Mutating a nanobody against a BlaI/MecI family repressor

The target was a BlaI/MecI family transcriptional repressor from Gammaproteobacteria: MNNLPKPTKTELAILNIMWMISPATVRQIHEEIIKNGKTSYTTTLKMLQVMHQKGLVTRNSENKAHIYDPTLTKKATQRQMLEDLKNRLFGGSISSLVLQALGTNKTTKQSELDEIKALLDKVEENN

The starting nanobody, numbered sequentially rather than by an antibody scheme, was: QVQLVESGGGLVQPGGSLRLSCAASGFTFSSYLFNWYRQVPGQGLEWVTSILTSGSTYYADSVKGRFTVSRDNPKSTVSLQMNSLKPEDTGVYYCMAKSDDNVYDRHWGQGTQVTVSS

All structures and binding outcomes here were computed, and none was measured.

The first design carried V103N and R106L in CDR3, and its predicted affinity fell. The binder's Val103 had rested against target Thr71, and its Arg106 had formed a salt bridge with target Asp69. The mutant could not be placed reliably. Leucine cannot pair with a carboxylate, which offered one explanation, but the two mutations were not separated.

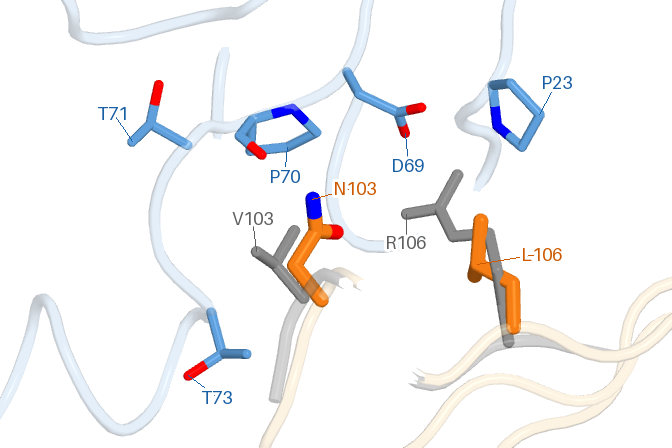
V103N and R106L overlaid on the earlier pose near target Asp69 and Thr71, with old side chains gray, new ones orange and target residues blue. In every panel, a dashed line is a polar contact in that particular model; only those that persist from model to model count as bonds in the text.

Introducing V103Y alone left predicted binding about the same. The tyrosine only brushed target Thr73, where valine had leaned on target Thr71, suggesting that the original contact was dispensable. The starting nanobody remained the current lead.

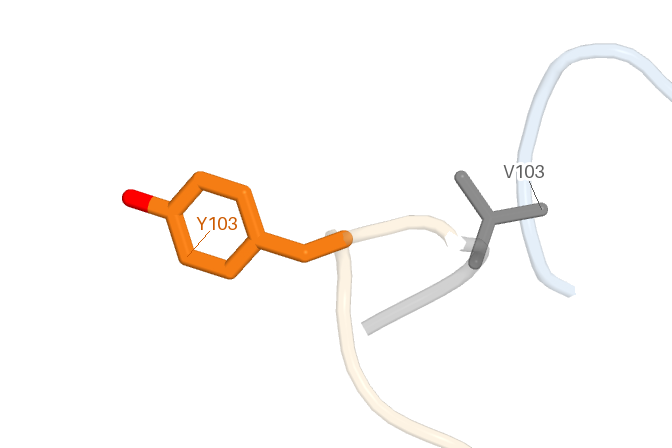
V103Y, with the old binder overlaid on the new pose and no target residue close enough to draw.

For modelled binding, K98R with V103I was detrimental. In CDR3, Lys98 had donated hydrogen bonds to the backbone of target Trp19 and Ser22, whereas the mutant's placement was uncertain. Arginine kept the charge, but its broader tip may have fitted poorly, and isoleucine may also have contributed.

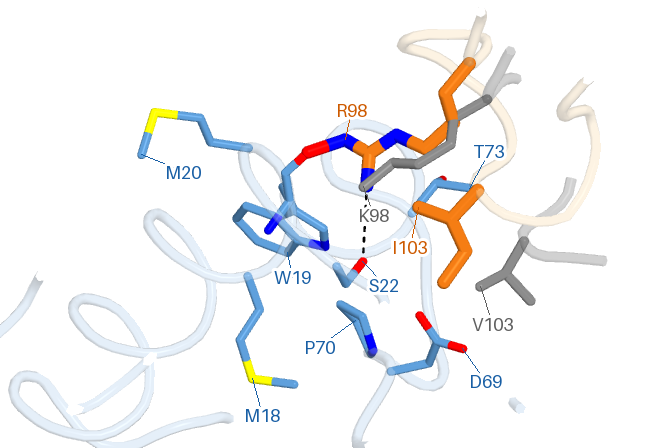
K98R and V103I with target Trp19, Ser22 and Thr73.

Adding N102T made predicted binding tighter. In CDR3, Asn102 had only grazed target Thr73, while threonine settled against Lys75, Ala76 and Arg79 on a target helix. Its methyl group probably suited the alanine and the hydrocarbon stems of the two basic residues. This design became the current lead.

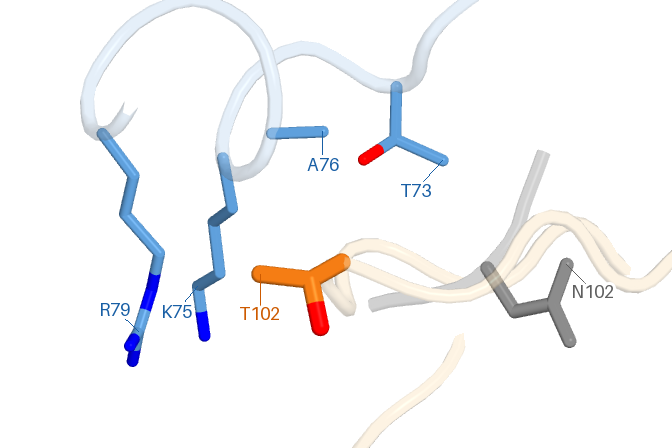
N102T, with the old binder overlaid on the new pose, beside target Lys75, Ala76 and Arg79.

With T102E and R106Y, the binder was predicted to grip the target far worse. These mutations replaced the threonine on the target helix and the arginine paired with target Asp69, and no dependable pose emerged. Glutamate might have seemed a match for target Lys75 and Arg79, but any attraction apparently failed to offset the losses.

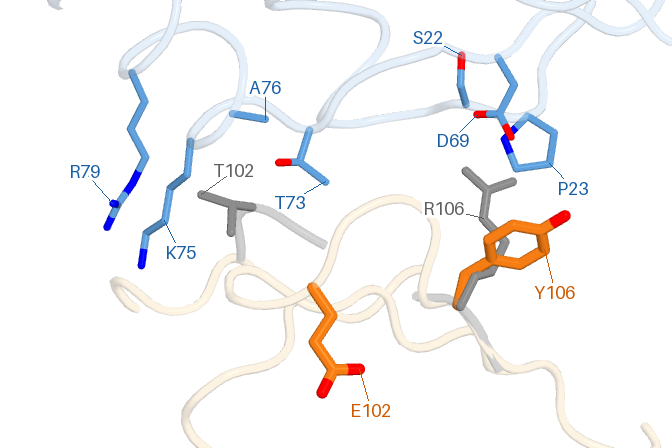
T102E and R106Y overlaid on the earlier pose near target Asp69, Lys75 and Arg79.

N35S with D100P was expected to lower affinity sharply. Asn35 in CDR1 had hydrogen bonded to the backbone of target Met20, and Asp100 in CDR3 had lain against target Lys75. The new contacts could not be established. Serine may have been too short to reach, or proline may have distorted the loop.

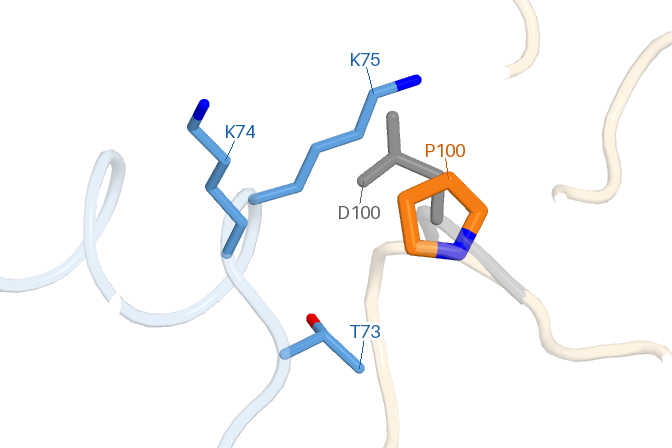
D100P overlaid on the earlier pose near target Thr73, Lys74 and Lys75.

When the binder carried D100T and Y104P in CDR3, its predicted affinity held steady. Its Thr100 kept only a faint contact with target Lys75, while position 104 exchanged a hydrogen bond to target Asp69 for packing against target Thr73. The changes may have cancelled out or mattered little, and neither was kept.

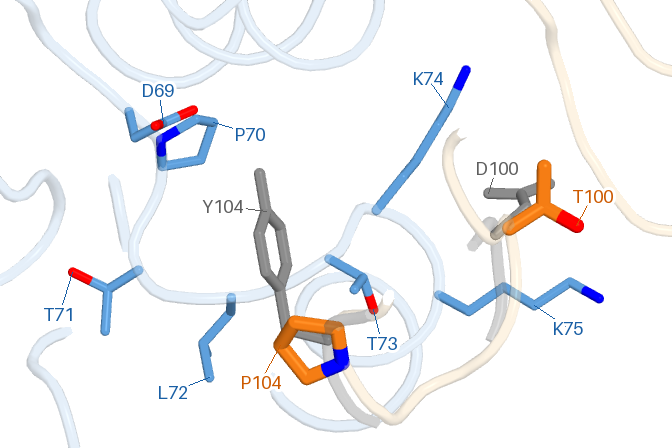
D100T and Y104P with target Asp69, Thr73 and Lys75.

Introducing K98S and R106F lowered predicted binding greatly, leaving no trustworthy pose. Serine lacked the lysine's reach toward the backbone of target Trp19 and Ser22, and phenylalanine could not replace the salt bridge to target Asp69. Either loss could have been responsible.

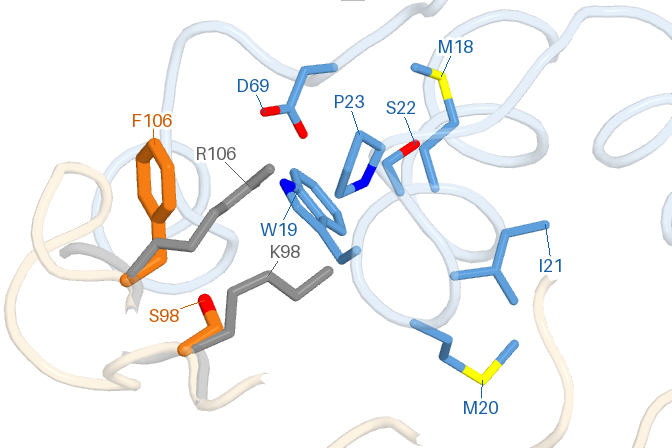
K98S and R106F overlaid on the earlier pose near target Trp19, Ser22 and Asp69.

As far as computed binding went, N35L with D100E was beneficial. Binder position 35 gave up its hydrogen bond to the backbone of target Met20 and nestled against target Ile21, a natural partner for leucine. The binder's Glu100 stayed against target Lys75 and added a backbone hydrogen bond to target Thr73. Elsewhere, binder Val103 gained contact with that threonine, and binder Tyr59 lost a backbone hydrogen bond to target Lys35. Neither mutation could be credited alone, and both joined N102T in the current lead.

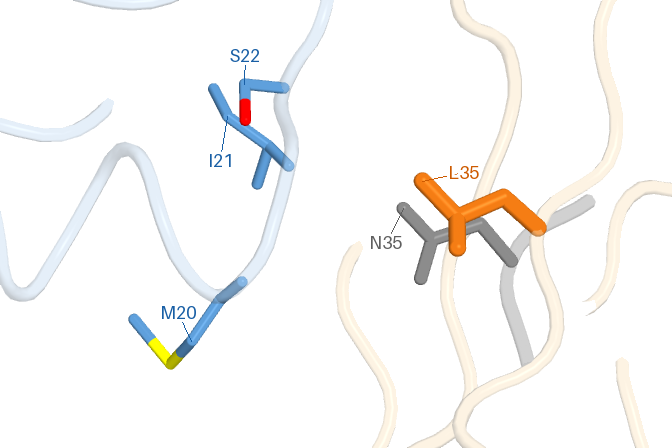
N35L with target Met20, Ile21 and Ser22.

Adding L33F in CDR1 and S99G in CDR3 made modelled binding weaker. Before and after, binder position 33 only skimmed target Trp19, as position 99 did target Thr73, so the contacts did not explain the decline.

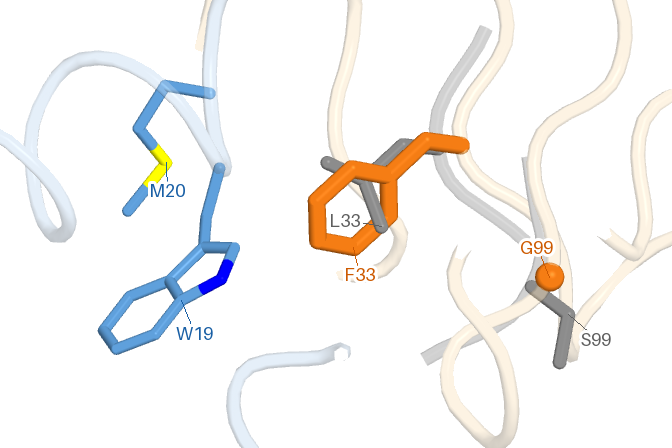
L33F and S99G with target Trp19 and Met20.

With Y58L and Y59V in CDR2, the binder was predicted to grip better. Its Leu58 sat against target Met20 as the tyrosine had, and position 59 remained at the fringe of target Glu32 and Lys35. The contacts changed in CDR3 instead. There, Asp101 took over the backbone hydrogen bond to target Thr73 from Glu100, Thr102 regained packing against target Lys75 and Ala76, and Val103 lost its hold on target Leu72 and Thr73. The benefit may therefore have come indirectly, through a shift in how the binder sat. Both mutations entered the current lead.

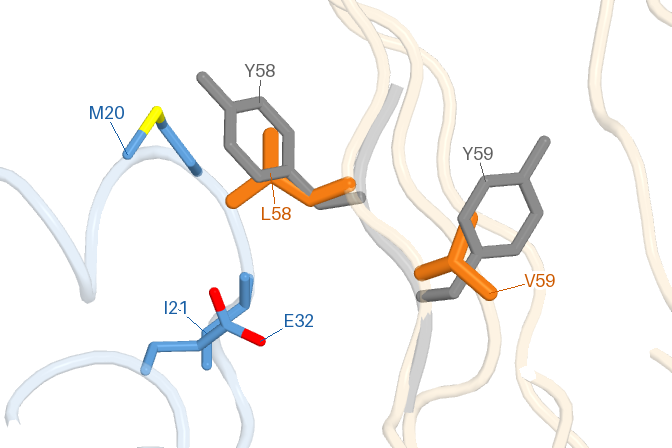
Y58L and Y59V with target Met20, Ile21 and Glu32.

K98Y was expected to lower affinity severely. It removed the ammonium group that had bonded to the backbone of target Trp19 and Ser22, and the binder could no longer be positioned with confidence. This lone mutation pointed directly to position 98, where a rigid ring probably could not substitute for a slender, charged donor.

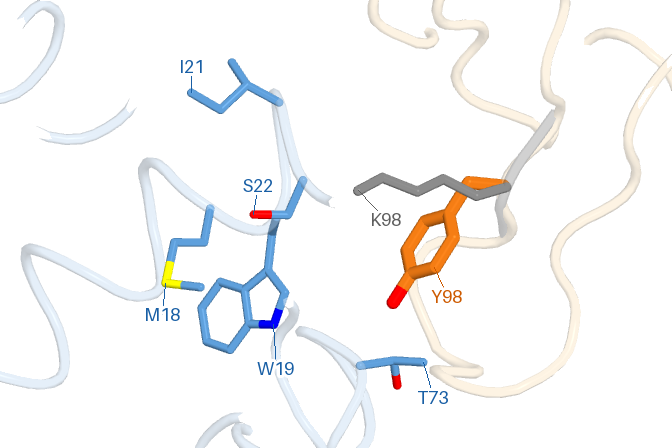
K98Y overlaid on the earlier pose near target Trp19 and Ser22.

When the binder carried K98H, its predicted affinity also fell steeply. Histidine made only glancing contact with target Trp19, and the lysine's hydrogen bonds were gone. Binder Asp101 lost its bond to target Thr73, and binder Thr102 came away from target Lys75 and Ala76. A new bond from binder Arg106 to the backbone of target Ser22 did not compensate, suggesting that the lysine helped anchor CDR3.

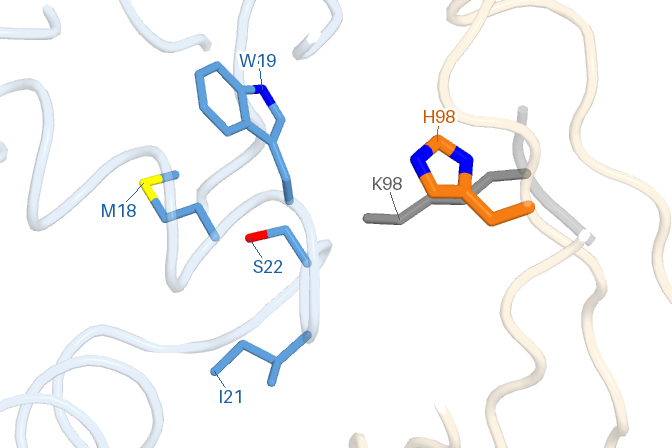
K98H with target Met18, Trp19, Ile21 and Ser22.

Introducing L33A and L35P in CDR1 greatly lowered computed binding. Neither new residue kept a consistent contact, so the packing against target Ile21 disappeared. Binder Thr102 also left target Lys75 and Ala76, although binder Lys98 and Glu100 each gained a hydrogen bond. The loss of hydrophobic surface probably hurt, and proline may have disturbed the nanobody's own strand.

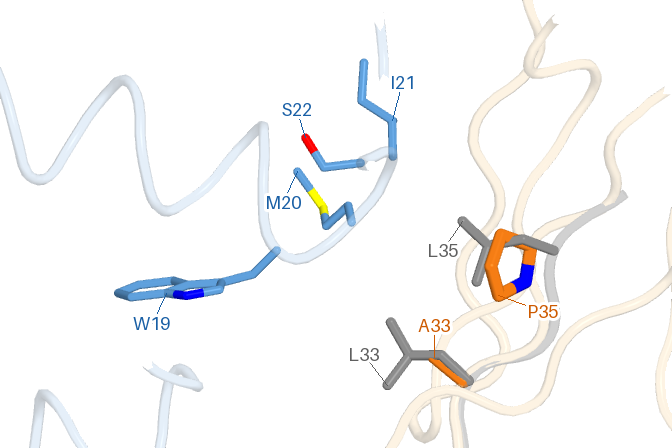
L33A and L35P with target Trp19, Met20 and Ile21.

For predicted binding, L52I with L58F in CDR2 was detrimental. Both leucines had pressed against target Met20. Phenylalanine still did, but isoleucine scarcely reached it. CDR3 also rearranged, gaining some contacts while its Thr102 withdrew from target Lys75 and Ala76. Since both replacements were hydrophobic, shape seemed the likelier problem.

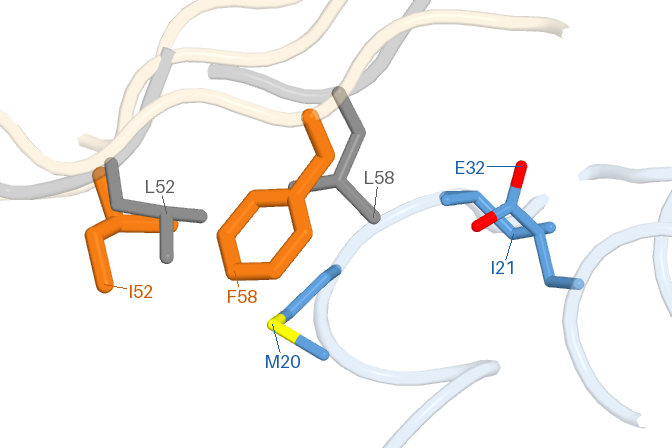
L52I and L58F with target Met20, Ile21 and Glu32.

The best design overall carried N35L, Y58L, Y59V, D100E and N102T. It was predicted to bind far better than the starting nanobody, with moderate confidence in the modelled interface. Its sequence was: QVQLVESGGGLVQPGGSLRLSCAASGFTFSSYLFLWYRQVPGQGLEWVTSILTSGSTLVADSVKGRFTVSRDNPKSTVSLQMNSLKPEDTGVYYCMAKSEDTVYDRHWGQGTQVTVSS

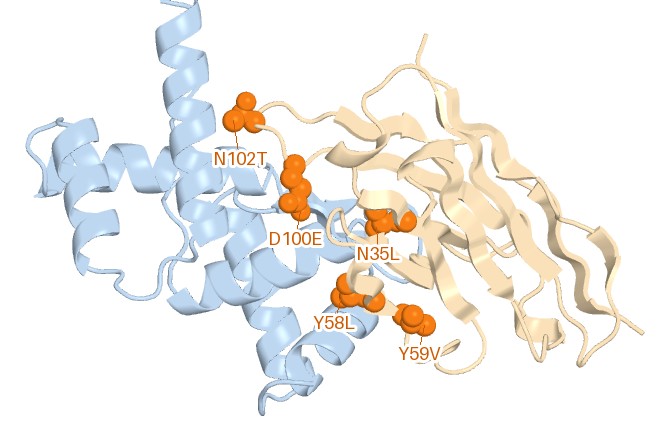
The whole final complex, with the target pale blue, the binder pale orange and side chains that differ from the start as orange spheres.

The predictions favored a binder that met the target's Trp19 to Pro23 stretch with both hydrogen bonds and hydrophobic packing. The binder's Lys98 was the clearest requirement, apparently as a long, slim donor to the target backbone. Leucines at binder positions 35, 52 and 58 covered target Ile21 and Met20, although each was examined only alongside another mutation. The binder's Tyr37 and Ser50 added bonds to the same backbone, and its Trp47 and Trp108 added packing, but these were never varied.

Beyond that stretch, the predictions favored a compact threonine at binder position 102 against target Lys75, Ala76 and Arg79, and probably arginine at 106 opposite target Asp69, though that arginine was never replaced alone. Binder positions 100, 103 and 104 tolerated some change. The mutations to avoid, by these predictions, were replacements of Lys98 and, on evidence from pairs only, removal of Arg106, glutamate at 102, and serine or proline at 35.